This site poses a mixed chemical problem. Its helices expose aliphatic and aromatic side chains among acidic, basic and amide groups, so a binder must cover nonpolar surface while leaving the polar groups access to water or a partner.

The target is a PhoU domain-containing protein: MLKVSASQRAAMSIAVDARRARELADAIHPELRAQGPDVMKAYAEDVAHGTILDTITQCYARGIRDKDQILNLCYIRFIINADVFKHESFAYILNNGLMHPYAKARHLILSFFAINAMRAGA

The starting binder is an antibody Fv: VH: EVQLLESGGGLVQPGGSLRLSCAASGITLKSSRGLYWVRQAPGKGLEWIGSIIKIFDYSTYYADSAKGRFTISRDNSKNTLYLQMNSLRAEDTAVYYCARQERLLTFTMDLWGQGTLVTVSS VL: DIQMTQSPSSLSASVGDRVTITCQASESVNNNYLAWYQQKPGKAPKLLIYRASSLESGVPSRFSGSGSGTDFTLTISSLQPEDFATYYCQQFYVTTSFIWTFGGGTKVEIK

Computed backbone of the complex, before any changes:
Amino acid sequence: MLKVSASQRAAMSIAVDARRARELADAIHPELRAQGPDVMKAYAEDVAHGTILDTITQCYARGIRDKDQILNLCYIRFIINADVFKHESFAYILNNGLMHPYAKARHLILSFFAINAMRAGA
Amino acid sequence: EVQLLESGGGLVQPGGSLRLSCAASGITLKSSRGLYWVRQAPGKGLEWIGSIIKIFDYSTYYADSAKGRFTISRDNSKNTLYLQMNSLRAEDTAVYYCARQERLLTFTMDLWGQGTLVTVSS
Amino acid sequence: DIQMTQSPSSLSASVGDRVTITCQASESVNNNYLAWYQQKPGKAPKLLIYRASSLESGVPSRFSGSGSGTDFTLTISSLQPEDFATYYCQQFYVTTSFIWTFGGGTKVEIK
């Protein structure tokens, strides 16, 4: 009978997530570049890739796995030139333990539009 | 070759119905970030009619002039966008364009069809 | 809701002229959702500028967009024969609903 300790399961899960995050970052990076030269113009190539990878890692830590949602959160991070996951305006969503990860990501994206529209209106 | 092609326009009496089609080739409508209907009355400007937006789980949105009378739908298996127009009025006479959004969160129309003419006249 | 007013409604210009078209919103709009289109007679519109100032692929560099808040400008630095057309601004606006609004258009004619 093969048994895997909780410590071993955690280590295996971290390794799988790290590999998946690298694979997804490799797929997302060219798609974000295709959005136009203005999206990533403040970033060197390696800094931009690292930012994408960090965003994916932060998503995975919160159970956010939908590739389209992650792509949009990456895009938003480059547009506001700030870490969405450290931004106080989004902390209430990020820390909501009762919200399903898909709904959490959807609410983050919708909250960006609400904040973005209010600032343009101000 | 990437294109959108509208069809189904024609002459219809007030109170009548008509269904417009927009066939896509070289692109997949399911992966488009937005799909749009825009009309232009003879000698007039452009008027947005309605949208389907991918990031909002393919929710539909309508101009006030279209609400309750027009319905946007799509058939992904036929790669075709539709506009069902009911209770047509003379002021609905226009060239109807379908359009696509490729870029994330721009809400702009980067690919347009050639248009189809709808004439509402007794 | 937001009204988009383009000025002028028409203008006459010669090849080589610098042309400036303005779009004024009744309320402040987000630059990320402001676009410019070109439409030639009998043809569909063509996207020129997205995000207020970003050039669409294949659009000549003589076109530029600028502005913020309520006032936006499309500039053609040296008008060419193929630039005689009608130009529209467009915005996407978030209120209790999602709304797309076009300006009334600016027709650029040969002098």
């Amino acid at each position: 009978m093969l048994k895997v300790s909780a410590s071993q399961r955690a280590a295996m899960s971290i390794a799988v997530d790290a590999r998946r995050a690298r694979e997804l970052a490799d797929a997302i990076h060219p798609e974000l570049r295709a959005q136009g030269p203005d999206v990533m113009k403040a970033y060197a190539e390696d800094v931009a890739h690292g930012t994408i990878l960090d965003t994916i890692t932060q998503c995975y830590a919160r159970g956010i796995r939908d590739k389209d949602q992650i792509l949009n959160l990456c895009y938003i991070r480059f547009i506001i030139n700030a870490d969405v996951f450290k931004h106080e305006s989004f902390a209430y969503i990020l820390n909501n333990g009762l919200m399903h990860p898909y709904a959490k990501a959807r609410h983050l994206i919708l909250s960006f539009f609400a904040i973005n529209a209010m600032r343009a209106g101000a | 070759e990437v294109q959108l092609l509208e069809s189904g326009g024609g002459l219809v009496q007030p109170g009548g119905s008509l269904r417009l089609s927009c066939a896509a080739s070289g692109i997949t409508l399911k992966s488009s970030r937005g799909l749009y209907w825009v009309r232009q009355a003879p000698g007039k400007g452009l008027e947005w009619i309605g949208s389907i937006i991918k990031i909002f789980d393919y929710s539909t949105y309508y101009a006030d002039s279209a609400k309750g009378r027009f319905t946007i739908s799509r058939d992904n298996s036929k790669n075709t966008l539709y506009l069902q127009m009911n209770s047509l009025r003379a002021e609905d006479t226009a060239v109807y364009y379908c359009a696509r959004q490729e870029r994330l969160l721009t809400f702009t129309m980067d690919l347009w069809g050639q248009g189809t003419l709808v004439t509402v006249s007794s | 809701d937001i009204q988009m007013t383009q000025s002028p409604s028409s203008l006459s210009a010669s090849v080589g002229d610098r042309v400036t078209i303005t779009c004024q919103a009744s309320e402040s709009v987000n630059n990320n959702y402001l676009a410019w289109y070109q439409q030639k007679p009998g043809k569909a519109p063509k996207l020129l500028i997205y995000r207020a100032s970003s050039l669409e692929s294949g659009v000549p560099s003589r076109f530029s967009g600028s502005g913020s808040g309520t006032d936006f400008t499309l500039t053609i630095s040296s008008l060419q024969p193929e630039d005689f057309a009608t130009y529209y601004c467009q915005q996407f606006y978030v209120t209790t609903s999602f709304i797309w609004t076009f300006g009334g258009g600016t027709k650029v004619e040969i002098k």

All structures and binding outcomes here are computed predictions, not measurements. Numbering runs sequentially along each chain, without an antibody scheme. Binder residues carry VH or VL, and all others belong to the target. Each mutant is built on the baseline, the best design so far.

## Mutant 1

Which way does predicted binding move with VH L105R, VL V29I and VL R51K?

Result: Downward, so the baseline stays. In the baseline, VH Leu105 in CDR-H3 rests against Tyr75, Ile76 and Phe113. VL Arg51 forms a salt bridge with Asp38 and hydrogen bonds to Gln35 and Tyr75, while VL Val29 only grazes Ala120. The mutant cannot be placed reliably. A charge in that nonpolar patch is a plausible cause, but the edits are not separated.

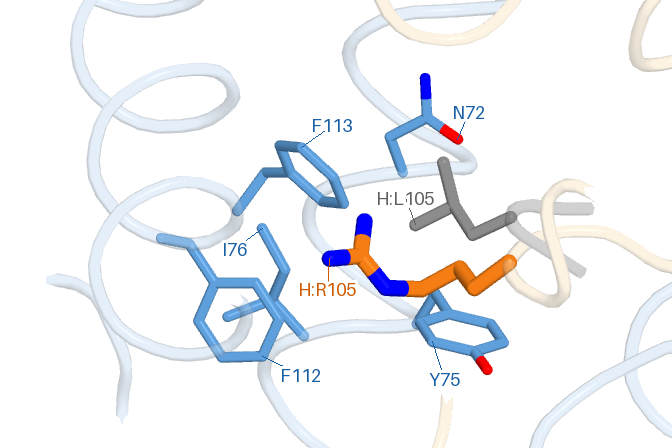
VH L105R near target Tyr75, Ile76 and Phe113, with the old side chain gray, the new one orange and target residues blue. These views use one predicted model apiece and draw its polar contacts as dashes; only those that persist from model to model count as bonds in the text.

## Mutant 2

How does predicted affinity change with VH I55L, S59T and E102Y?

Result: It rises sharply, and all three edits enter the baseline. In CDR-H2, VH Leu55 keeps isoleucine's contacts with Asn72 and Ile109 and also reaches Phe113. VH Tyr102 lies against Gln35 and hydrogen bonds to it through its backbone, where glutamate has no lasting contact. VH position 59 stays uninvolved. Better packing may outweigh the bonds VH Asp57 loses to Tyr102 and Arg106, though no single edit can take the credit.

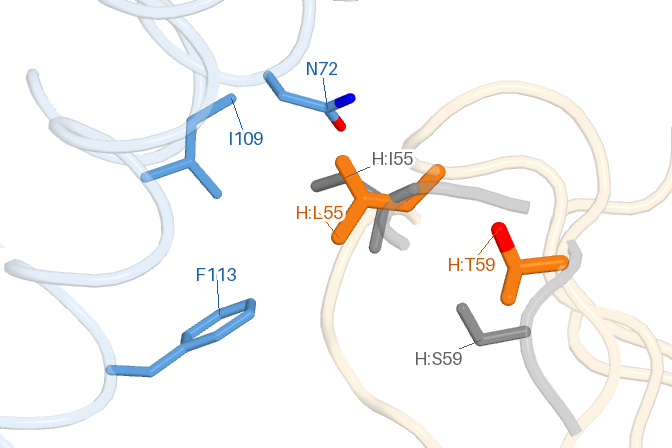
VH I55L and S59T, with target Asn72, Ile109 and Phe113.

## Mutant 3

Do VH L104I, VH F107Y and VL V29P tighten or loosen the modelled complex?

Result: They loosen it, and the baseline stands. VH Ile104 preserves leucine's contacts with Gln35, Leu71 and Tyr75, and VL position 29 stays off the target. However, the binder shifts, and both VH Tyr107 and VL Phe98 lose contact with Phe113. Thinner cover over that ring may explain the decline.

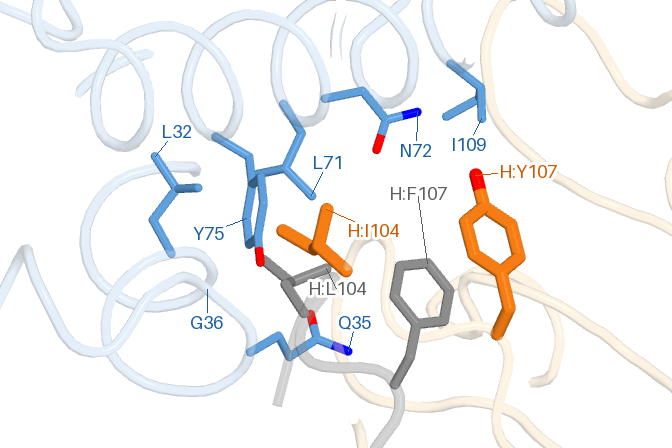
VH L104I and F107Y, with target residues including Gln35, Leu71 and Tyr75.

## Mutant 4

Would you keep or drop the mutant with VH R33Y and K54N?

Result: Drop it; predicted binding suffers badly. In the baseline, VH Arg33 in CDR-H1 forms a salt bridge with Glu31 and a hydrogen bond to Gln35, while VH Lys54 brushes Asp68. There is no dependable mutant structure, but both edits remove a positive charge beside an acidic residue, which is probably costly.

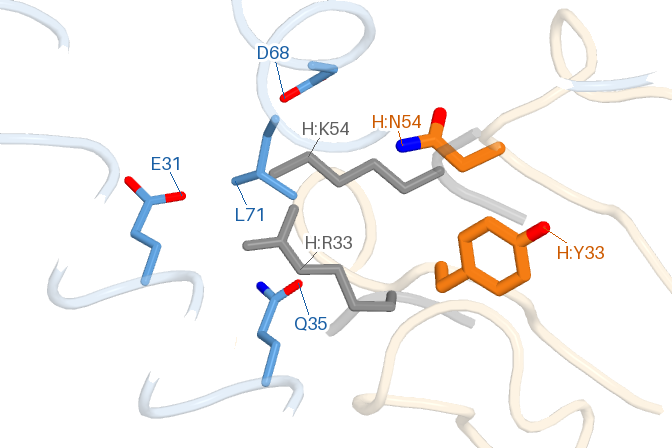
VH R33Y and K54N, with target Glu31, Gln35, Asp68 and Leu71.

## Mutant 5

You need a binder at least as good as the baseline. Does VH R33Y with VL E56Q clear that bar?

Result: No, it is predicted to fall far short and is set aside. Its placement is again uncertain. VL Glu56 has no stable contact to lose, so suspicion falls on VH position 33, where tyrosine cannot replace the salt bridge to Glu31.

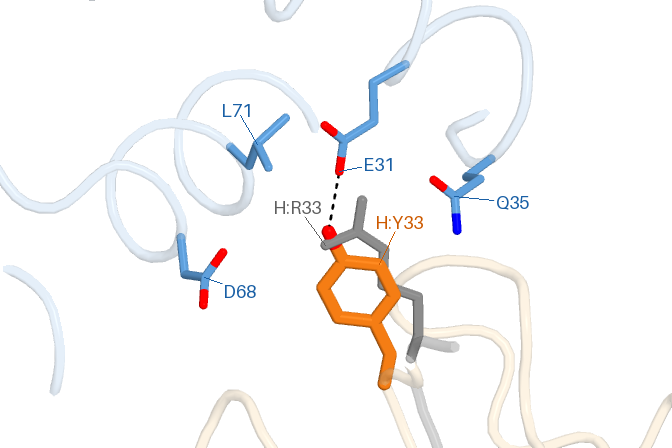
VH R33Y, with target Glu31, Gln35, Asp68 and Leu71.

## Mutant 6

How does the mutant with VL N30S and T96G compare with the baseline?

Result: It is predicted to outperform it, and both edits carry forward. VL Asn30 in CDR-L1 sits against Asn116, whereas the smaller serine only skims Asn116, Ala117 and Ala120. VL position 96 in CDR-L3 has no regular partner before or after. The contacts do not explain this gain.

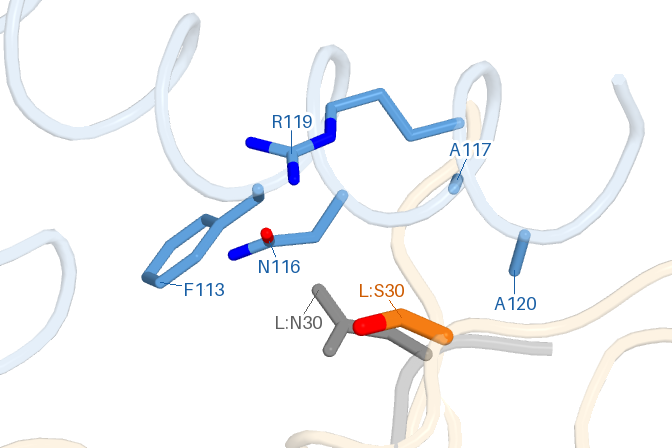
VL N30S, with target residues including Asn116, Ala117 and Ala120.

## Mutant 7

In which direction do VH R33T, K54S and F107I move predicted binding?

Result: Steeply downward, so none is kept. The edits remove the arginine that pairs with Glu31, the lysine lying against Asp68 and the ring that meets Phe113. No trustworthy arrangement emerges for the mutant, and any of these losses could contribute.

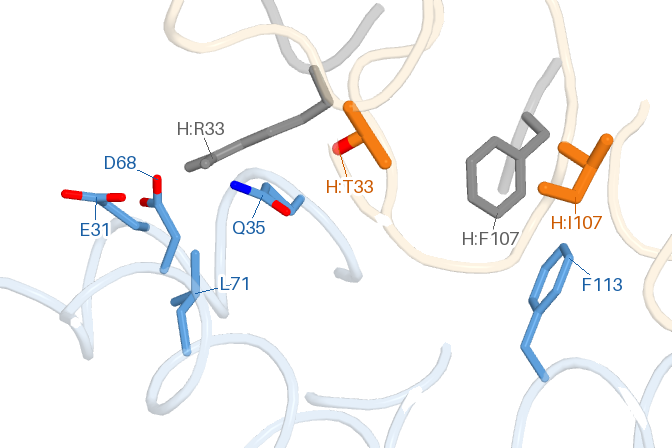
VH R33T and F107I, with target residues including Glu31, Gln35 and Phe113.

## Mutant 8

What happens to predicted affinity with VH F56H and F107Y?

Result: It falls, and the baseline holds. VH Phe56 covers Arg106, Ile109 and Leu110, but the more polar histidine meets Asp66 and Tyr102 in a shifted complex. VH Tyr107 keeps its contact with Phe113 this time, although VL Phe98 again loses its own. Both mutants carrying VH F107Y shift, hinting that the added hydroxyl is awkward to accommodate.

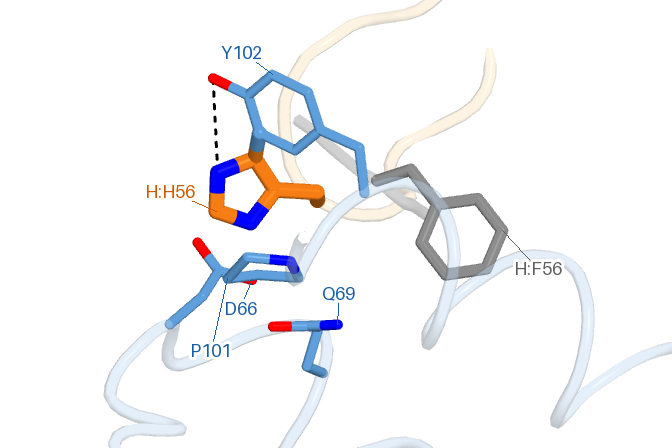
VH F56H, with the old binder laid onto the new pose, near target Asp66, Gln69, Pro101 and Tyr102.

## Mutant 9

Is the modelled complex tighter or looser with VH L55R and T106V?

Result: Much looser, so both edits are discarded. VH Leu55 fits against Asn72, Ile109 and Phe113, whereas arginine makes only glancing contacts with polar residues, including Asp68. Neighbouring VH Phe56 also loses Leu110. VH Val106 just reaches Tyr75, where threonine has no steady contact. Trading nonpolar packing for a long, charged side chain is the likelier problem.

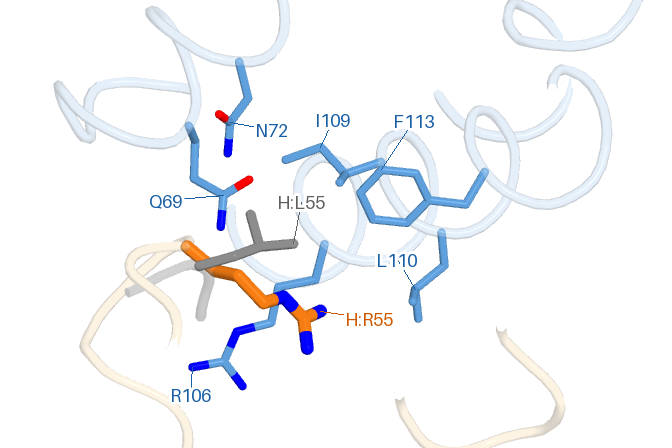
VH L55R, with target residues including Asn72, Ile109 and Phe113.

## Mutant 10

Should VH K54N with L104D be kept or dropped?

Result: Dropped; computed binding deteriorates greatly. VH Leu104 nestles among Gln35, Leu71 and Tyr75, with a backbone-to-backbone hydrogen bond to Gln35. Aspartate there would probably pay heavily for shedding water. The lysine beside Asp68 also disappears, however, and the mutant has no reliable structure, so the blame cannot be divided.

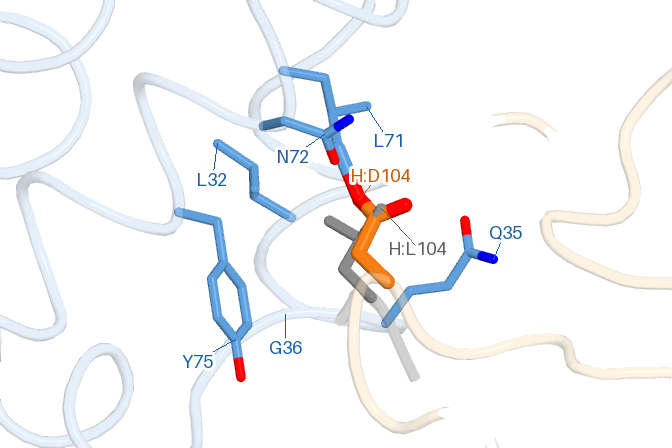
VH L104D, with target residues including Leu32, Gln35, Leu71 and Tyr75.

## Mutant 11

Does the mutant with VH R103E and F107S at least match the baseline?

Result: No, its predicted binding is far weaker, and the baseline remains. VH Arg103 touches Gln35 only lightly, while VH Phe107 meets Phe113. The new contacts are uncertain. Serine gives up the aromatic surface, and glutamate reverses a charge near Asp38; either could hurt.

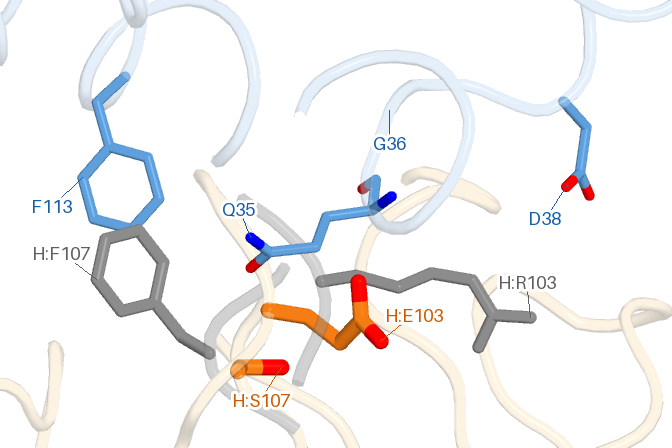
VH R103E and F107S, with target Gln35, Gly36, Asp38 and Phe113.

## Mutant 12

How does VL R51L fare against the baseline?

Result: It is expected to bind better and becomes the baseline. By this stage VL Arg51 in CDR-L2 lacks its original salt bridge to Asp38 and merely grazes Tyr75. Leucine makes no steady contact itself. Elsewhere, VH Arg33 gains packing against Gln35 and VL Asn32 loses a hydrogen bond to Asn116. Removing an unpaired charge near nonpolar surface may help, but the contacts do not settle it.

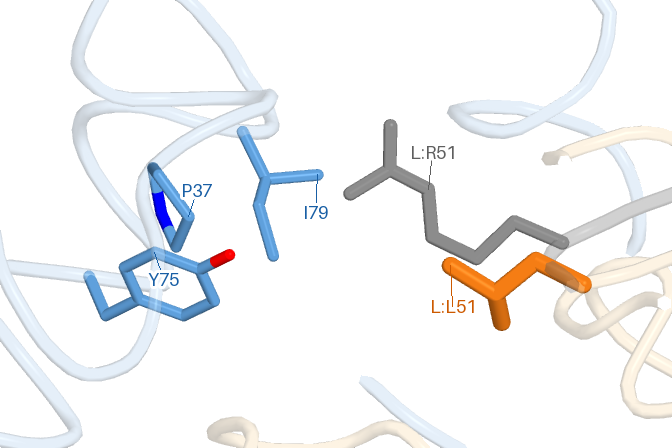
VL R51L, with target Pro37, Tyr75 and Ile79.

## Mutant 13

Which way does VH K54S send predicted binding?

Result: Far downward, so lysine stays. VH Lys54 lies against Asp68, which the short serine scarcely reaches. VH Tyr102 also loses Ala34, although VL Phe98 gains Leu110. This lone edit shows that the position matters more than its modest contact suggests, perhaps through charge attraction. It may also partly explain mutants 4, 7 and 10.

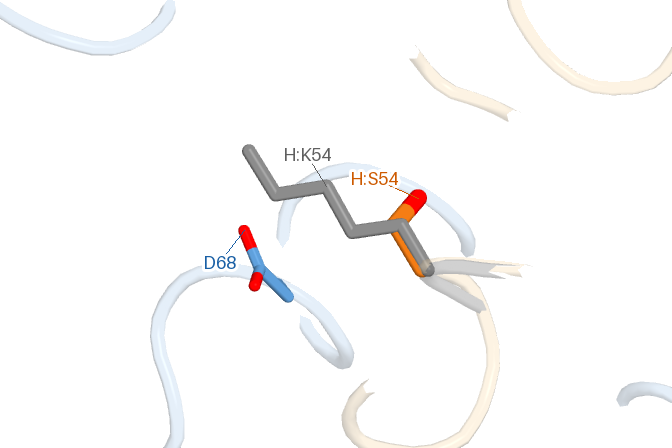
VH K54S, with target Asp68.

## Mutant 14

How does predicted affinity respond to VH F56T and VL Y33F?

Result: It rises, and both edits are kept. VH Thr56 exchanges phenylalanine's packing for a backbone hydrogen bond to Arg106, and VH Asp57 regains its bond to Tyr102. VL Phe33 retains Phe113 and adds Met118, a suitable partner for a nonpolar ring, while VL Asn31 gains hydrogen bonds to Asn116 and Met118. Either edit could drive the gain. VH Lys54 loses its packing against Asp68, which suggests its value lies beyond that contact.

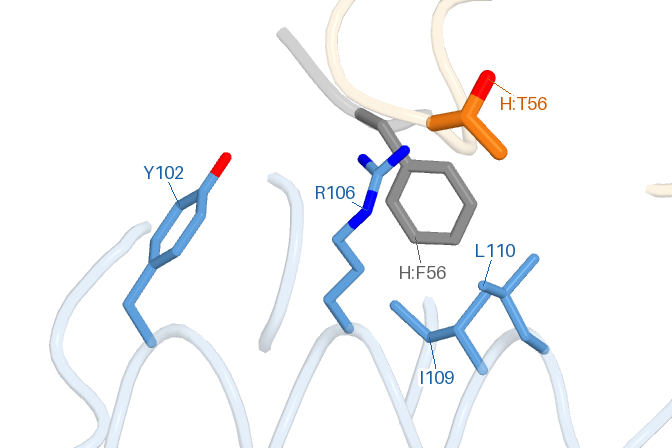
VH F56T, with target Tyr102, Arg106, Ile109 and Leu110.

## What the predictions favor

Mutant 14 is the best design overall, with predicted binding far better than the start. It carries VH I55L, F56T, S59T and E102Y, plus VL N30S, Y33F, R51L and T96G.

Its sequence is: VH: EVQLLESGGGLVQPGGSLRLSCAASGITLKSSRGLYWVRQAPGKGLEWIGSIIKLTDYTTYYADSAKGRFTISRDNSKNTLYLQMNSLRAEDTAVYYCARQYRLLTFTMDLWGQGTLVTVSS VL: DIQMTQSPSSLSASVGDRVTITCQASESVSNNFLAWYQQKPGKAPKLLIYLASSLESGVPSRFSGSGSGTDFTLTISSLQPEDFATYYCQQFYVTGSFIWTFGGGTKVEIK

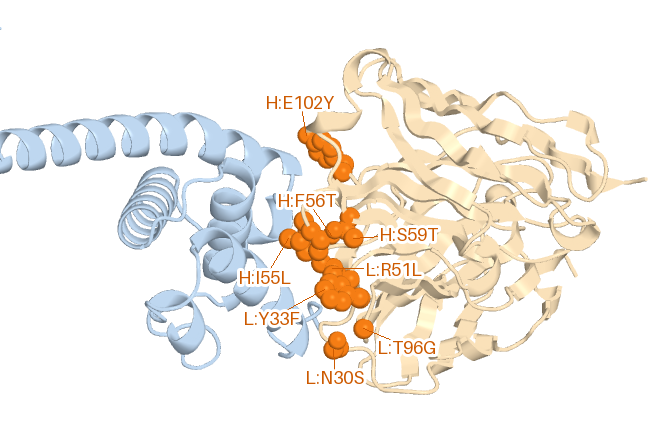
The final complex, with the target pale blue, the binder pale orange and side chains that differ from the start as orange spheres.

The predictions favor a nonpolar centre. VH Leu104 and VH Leu105 cover the region around Tyr75, while VH Leu55, VH Phe107, VL Phe33 and CDR-L3 surround Phe113. Beside this centre, they favor positive side chains: VH Arg33 facing Glu31, and VH Lys54 near Asp68. Backbone hydrogen bonds from VH Tyr102 and VH Leu104 hold Gln35. A small polar threonine is accommodated at VH position 56, and leucine is preferred to unpaired arginine at VL position 51.

Only VH K54S and VL R51L are tested alone, so the other preferences are inferred from combinations. Within that limit, the predictions argue against placing charges at VH positions 55, 104 or 105, replacing VH Phe107, or removing the positive charges at VH positions 33 and 54.